Engineer: The target is molybdopterin-binding protein: MHNIKYLVILLLFFTVMANAQESRQFTIEGKVKRPLTITLNNLSAYKPVNLDSVTIFNHLMQRKGSIRNIKGVLLKDILAKVEIEAASPKTLSEYYLIFTATDNYKVVYSWNEIFNSPTGNQLMVLSSYDTEPAKAEKGNIAIVTPSDFATGRRFVKGLSKISILQVN

The starting minibinder is: QLSEAERLRRFQQMMQQQHQQYVQQNGGKGNNMEFLRIFQKFVGAETKKEKRKYFEEFKKKFAVDAKEADKSFAEFMQ

Predicted complex (target, then binder):
């Protein structure tokens, strides 16, 4: 009986450590025919998109810093290769995506915002960026929507998962 | 009097609306990354001189209605 307690504690510890190592990749899952794993290396297969900087504003529109030397890809180019399970093309208007960070921070986009609005031309999955002021975070996959007013609201650092769901 | 945040928000909307009209007038070709570069340089600029520099660059490349753009910029700079 005592050894079972230590085994459970040990298994919980390994689970936590395994999740921390996933900061260099993310999964796409939910209402998709085939779940995908996208690694940092996989991002080089898409059309590259570069940006000099994005100013980070909090929800009060206070300047909190910037990211610079931004390299990434458009999210819609990744999702164009994903087979979403939908009853018909019309039902896609009921779909939304949850972006989950390794620390469990979450943001939401609708299918329409990504594929049926100008936002989709600017929503980036980042493979590389510098922070100002500088931070010791490198190699983390991130999401940014540079056209947002409060850009910090949907700045997802350490992207872990994209869940594709339908409103019921 | 509008707050600085609200003036910035309104001016950002004007830039995005004119870029959307620019895209429509150019057959869906919008040079989106160049627009975003100029947009982010404007938002990030901290002096009036730099703000004007990047506004003039936006106006030259993307404004479909230069008079509306000038009016909006004057309102932003109040």
């Amino acid at each position: 009986m005592h050894n079972i307690k230590y085994l459970v504690i040990l298994l919980l510890f390994f689970t936590v450590m395994a999740n921390a190592q996933e900061s260099r990749q993310f999964t796409i899952e939910g209402k998709v025919k085939r779940p995908l794993t996208i690694t940092l290396n996989n991002l080089s297969a898409y059309k590259p998109v570069n940006l000099d900087s994005v100013t980070i504003f909090n929800h009060l529109m206070q300047r909190k810093g910037s990211i610079r030397n931004i390299k990434g890809v458009l999210l819609k180019d990744i999702l164009a290769k994903v087979e979403i399970e939908a009853a018909s093309p019309k039902t896609l208007s009921e779909y939304y995506l949850i972006f989950t960070a390794t620390d469990n921070y979450k943001v939401v986009y609708s299918w329409n915002e990504i594929f049926n609005s100008p936002t989709g031309n600017q929503l980036m999955v980042l493979s590389s960026y510098d922070t100002e002021p500088a931070k010791a975070e490198k190699g983390n996959i991130a999401i940014v929507t540079p056209s947002d007013f409060a850009t910090g609201r949907r700045f997802v650092k350490g992207l872990s998962k994209i869940s594709i769901l339908q409103v019921n | 009097q509008l707050s600085e945040a609200e003036r910035l928000r309104r001016f950002q909307q004007m830039m995005q609306q004119q870029h959307q009209q620019y895209v429509q007038q150019n057959g869906g070709k919008g040079n989106n990354m160049e627009f975003l570069r100029i947009f982010q340089k404007f938002v990030g600029a901290e002096t009036k001189k730099e703000k004007r520099k990047y506004f003039e660059e936006f106006k030259k490349k993307f404004a479909v209605d230069a008079k509306e753009a000038d009016k909006s910029f004057a309102e932003f700079m109040q």

Analyst: All structures and changes in binding discussed here come from calculation, not from measurement.

Engineer: What happens with L36S, R37M and F39I, all in the binder's second helix?

Analyst: L36 rests against the target's L51, Q122 and P146, while R37 grazes its L51 and D52, and F39 its P146 and S147. The mutant comes out far behind in the prediction, with no reliable placement on the target. A small, polar serine probably cannot replace leucine's hydrophobic contacts, though any of the swaps could contribute.

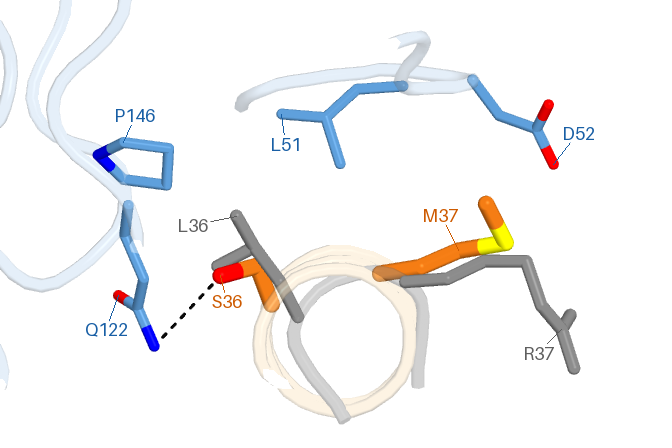
Binder swaps L36S and R37M near target L51, D52, Q122 and P146, with old side chains gray, new ones orange and target residues blue. Each close-up shows one of several predicted models, with close polar atoms joined by dashes; the discussion ignores those that don't recur across predictions.

Engineer: How about Q12M in the first helix and V43I in the second?

Analyst: Q12 lies against the target's F149. V43 meets the target's F57, and its backbone hydrogen-bonds to R63. The calculation favors this mutant, which becomes the template. M12 keeps F149, and I43 touches both T55 and F57, although the backbone bonds to R63 and some other contacts disappear. Methionine may suit the aromatic ring better than a polar amide does, but the swaps' effects cannot be separated.

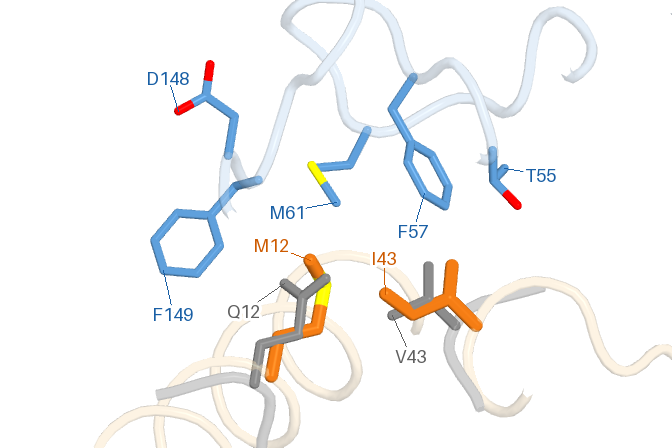
Binder swaps V43I and Q12M with target T55, F57, M61, D148 and F149.

Engineer: And L36A with Q40I on that template?

Analyst: L36 still contacts the target's L51, Q122 and P146. Its helical neighbor Q40 touches the target's V54 and hydrogen-bonds to the backbone of T55 and P146. The pair is expected to reduce affinity sharply, and the binding arrangement becomes uncertain. Alanine has little reach and isoleucine's side chain cannot hydrogen-bond, so either might remove an anchor.

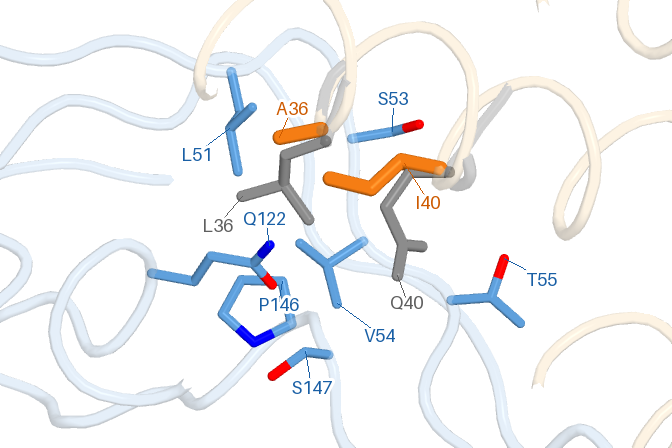
Binder swaps Q40I and L36A, overlaid on the earlier design's pose, with target L51, V54, T55, Q122 and P146.

Engineer: What do L8A, R9I and M33A do?

Analyst: In the first helix, L8 touches the target's F57 and R9 its F149. In the second, M33 covers the target's V49 and L51. This mutant is strongly disfavored by the calculation and has no dependable docked position. Trimming nonpolar side chains on both helices plausibly leaves too little hydrophobic contact.

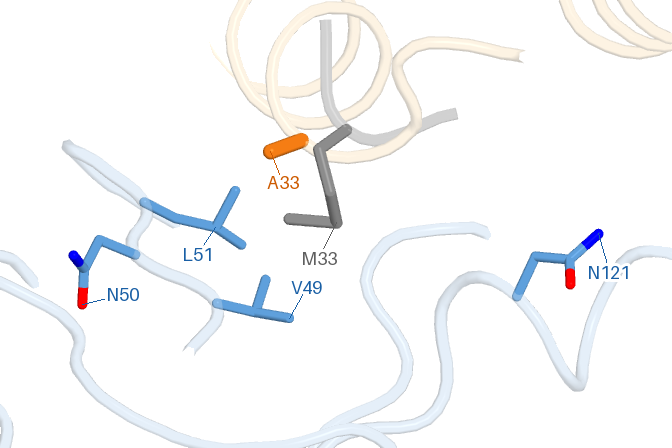
Binder swap M33A with target V49, N50, L51 and N121.

Engineer: What about A5W with N32H?

Analyst: A5, early in the first helix, only brushes the target's L60 and M61. N32, in the second, sits against the target's N121. In the prediction, the mutant falls well behind. Yet W5 contacts M61, and H32 adds a hydrogen bond to N121, so the contacts do not explain the loss.

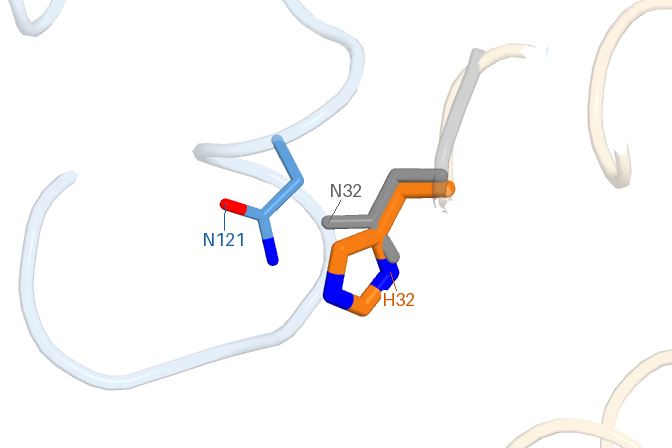
Binder swap N32H beside target N121.

Engineer: Suppose the swaps are Q13M and I43A.

Analyst: Q13, in the first helix, touches the target's F149, and I43 its T55 and F57. Predicted affinity is about unchanged, so the template stays. M13 retains F149. A43 loses T55 but keeps F57 and recovers the backbone bond to R63, while contacts elsewhere shift both ways. Position 43 apparently tolerates a smaller side chain.

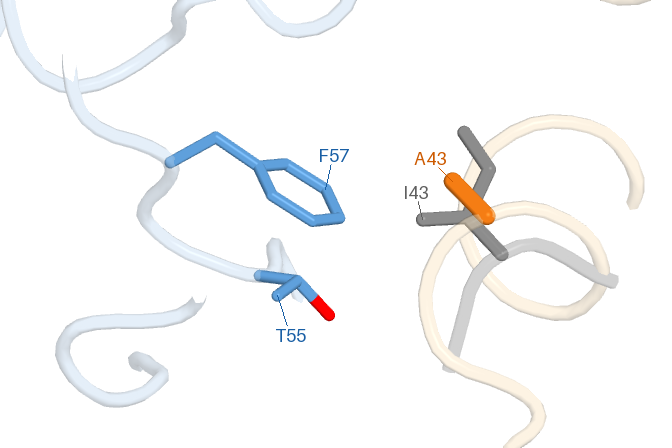
Binder swap I43A with target T55 and F57.

Engineer: How does R9I fare alongside L36A?

Analyst: R9 leans on the target's F149, and L36 spans its L51, Q122 and P146. A large drop in affinity is expected. I9 keeps F149 and adds the target's M61, whereas A36 reaches only Q122. The lost nonpolar contacts at 36 are the likelier cause, though R9I may also cost something.

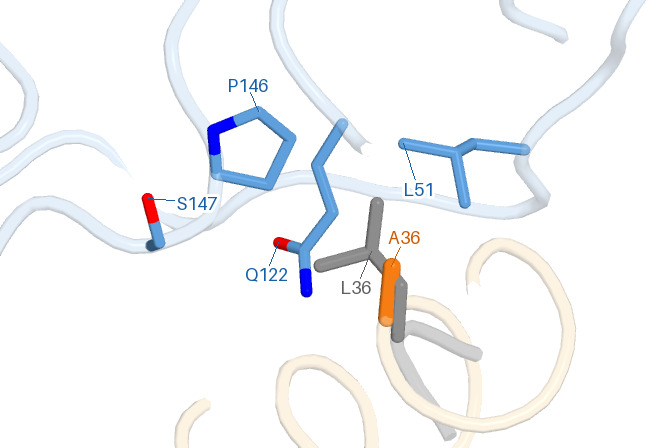
Binder swap L36A with target L51, Q122, P146 and S147.

Engineer: What of M33E and F35A, in the second helix?

Analyst: M33 lies across the target's V49 and L51, and F35 just skims its Q122. The calculation heavily disfavors the mutant and cannot place it with confidence. Glutamate would bring a charge against nonpolar side chains, and losing the phenylalanine ring might also unsettle the binder's fold.

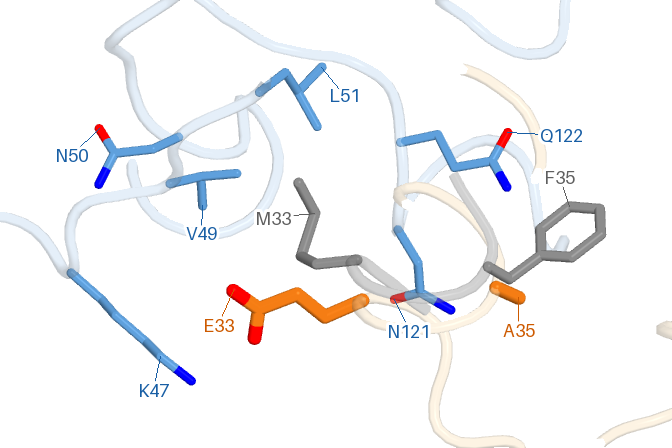
Binder swaps M33E and F35A with target V49, L51, N121 and Q122.

Engineer: And F11I together with N32D?

Analyst: F11, in the first helix, has no lasting contact with the target, and N32 touches the target's N121. This mutant comes out ahead in the prediction, and both swaps enter the template. I11 stays off the interface, D32 hydrogen-bonds to N121, and the binder's R37 gains a bond to the backbone of the target's N50. Aspartate is a good acceptor for an amide, which may help. But H32 also bonded to N121, so a bond there guarantees nothing.

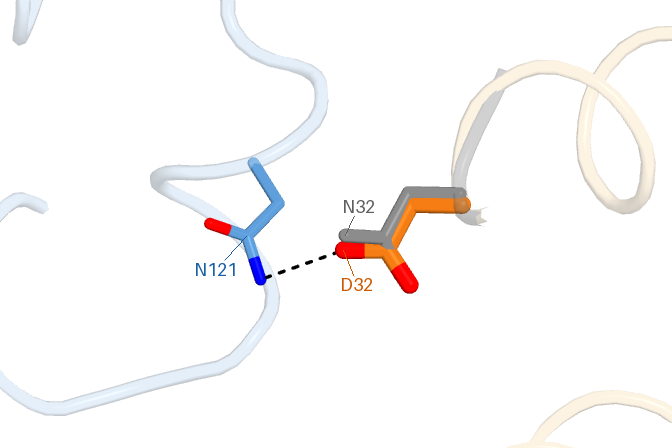
Binder swap N32D beside target N121.

Engineer: What follows from L36H, R37K and E46I?

Analyst: L36 has its usual target partners, L51, Q122 and P146, and R37 bonds to the target's N50 backbone. E46, in a loop, makes no consistent contact. The swaps are expected to reduce affinity. H36 touches Q122 and the target's S147 but loses L51 and P146, K37 loses the bond, and I46 merely brushes the target's R63. A polar ring seems a poor substitute for leucine here, and lysine may not reproduce arginine's bonding geometry.

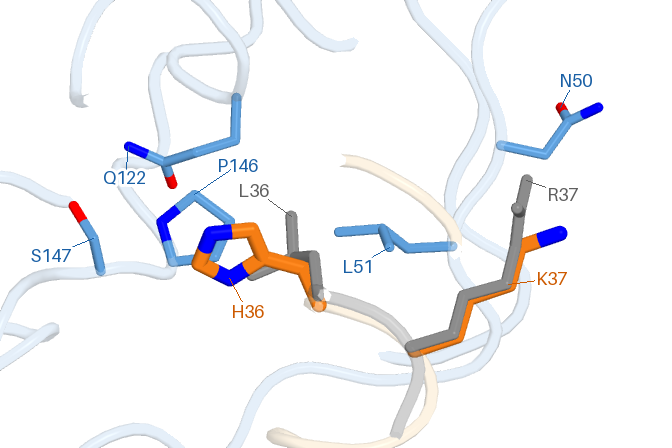
Binder swaps L36H and R37K with target N50, L51, Q122, P146 and S147.

Engineer: Does Q13M with S72V change anything?

Analyst: Q13 contacts the target's F149, while S72, in the fourth helix, has no steady target partner. The mutant comes out roughly level in the prediction, and neither swap is kept. M13 still meets F149, and V72 remains off the interface. Both mutants carrying M13 are neutral, which suggests either side chain serves there.

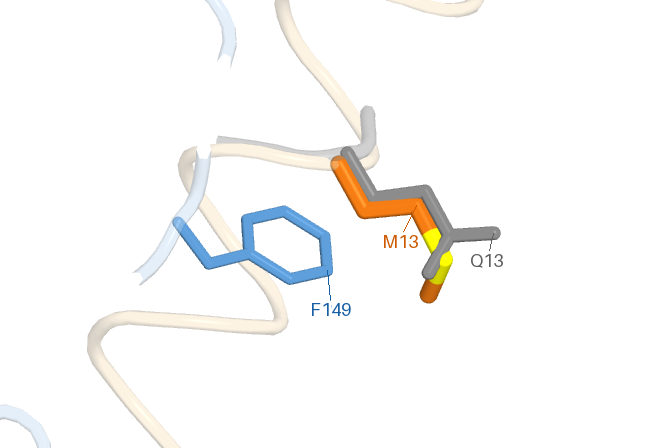
Binder swap Q13M beside target F149.

Engineer: What about R9Y and G44Y?

Analyst: R9 rests on the target's F149. G44, at the end of the second helix, lightly touches the target's T55 and R63. The prediction puts this mutant far behind, without a trustworthy bound position. Tyrosine may crowd a spot where glycine lets the chains approach closely, though the swap at 9 could also be responsible.

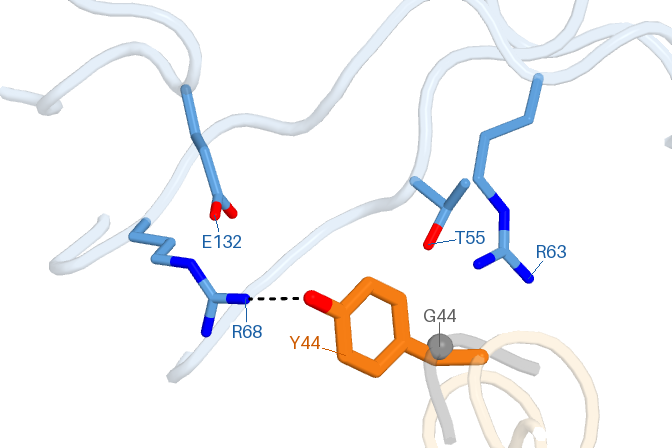
Binder swap G44Y with target T55, R63, R68 and E132.

Engineer: And D32N paired with F39L?

Analyst: D32 hydrogen-bonds to the target's N121, and F39 makes only glancing contact with its P146. The calculation disfavors the pair. N32 still touches N121 but without the bond, L39 has no stable target contact, and the binder's I43 loses the target's T55. This fits a preference for aspartate at 32, although F39L may share the cost.

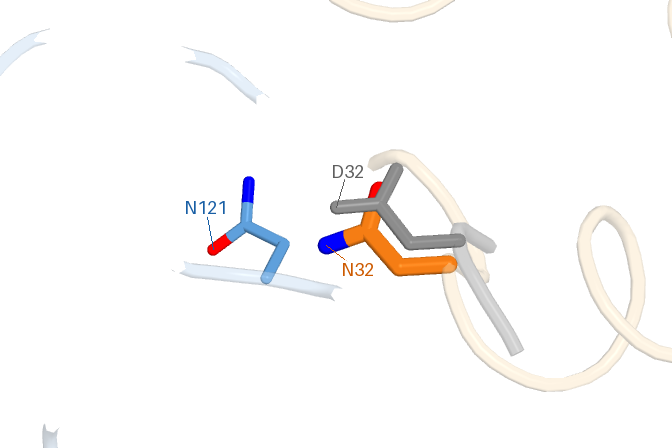
Binder swap D32N beside target N121.

Engineer: How do I43W and G44W fare?

Analyst: I43 sits against the target's T55 and F57, with G44 skirting its T55 and R63. Affinity is expected to fall steeply, and no clear binding arrangement emerges. Adjacent tryptophans probably need more room than this target strand allows, in keeping with the mutant carrying Y44.

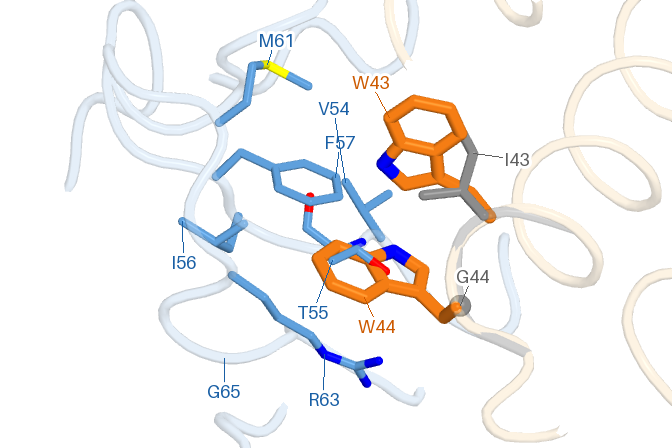
Binder swaps I43W and G44W, overlaid on the earlier design's pose, with target T55, F57, M61 and R63.

Engineer: What happens with V23A, K41P and S72V?

Analyst: V23, in the first helix, and S72 have no persistent target contacts. K41, in the second helix, forms a salt bridge with the target's D52. The mutant is expected to enhance affinity and becomes the template. None of the new residues steadily touches the target, and both the salt bridge and D32's hydrogen bond are gone, so the contacts do not account for the gain. Proline usually disrupts helices and might reshape the end of this one, but that is conjecture.

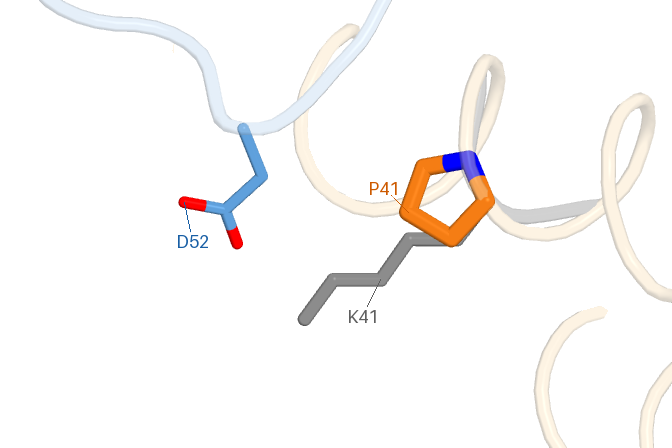
Binder swap K41P near target D52.

Engineer: Which design is best overall?

Analyst: That last template, which comes out far ahead of the start in the prediction and has a confidently modelled interface. It carries F11I, Q12M, V23A, N32D, V43I, K41P and S72V: QLSEAERLRRIMQMMQQQHQQYAQQNGGKGNDMEFLRIFQPFIGAETKKEKRKYFEEFKKKFAVDAKEADKVFAEFMQ

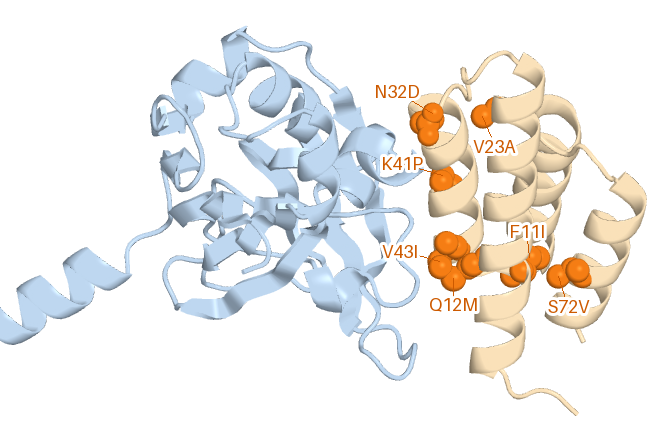
The final complex, with the target pale blue, the binder pale orange and side chains that differ from the start as orange spheres.

Engineer: So what does this target want from a binder?

Analyst: The predictions favor nonpolar contact from two helices, edged with hydrogen bonds. On the binder's second helix, leucine at 36 covers the target's L51, Q122 and P146, and methionine at 33 covers V49 and L51. Glutamine at 40 bonds to the target backbone at T55 and P146, and arginine at 37 does so at N50. Aspartate looks preferable at 32, beside the target's N121, and a small or medium nonpolar residue fits at 43, against its F57.

On the binder's first helix, L8 meets the target's F57 and M61, while R9, M12 and Q13 gather around its F149. The binder's Q16 bonds to the target's S147 backbone and Q20 touches its P118, though neither is varied.

The calculations argue against shrinking 33 or 36 or making them polar, removing the amide at 40, and putting bulky aromatics at 43 and 44. The salt bridge to the target's D52 appears dispensable. Because the swaps always come in groups, each preference is an inference, best supported at 36.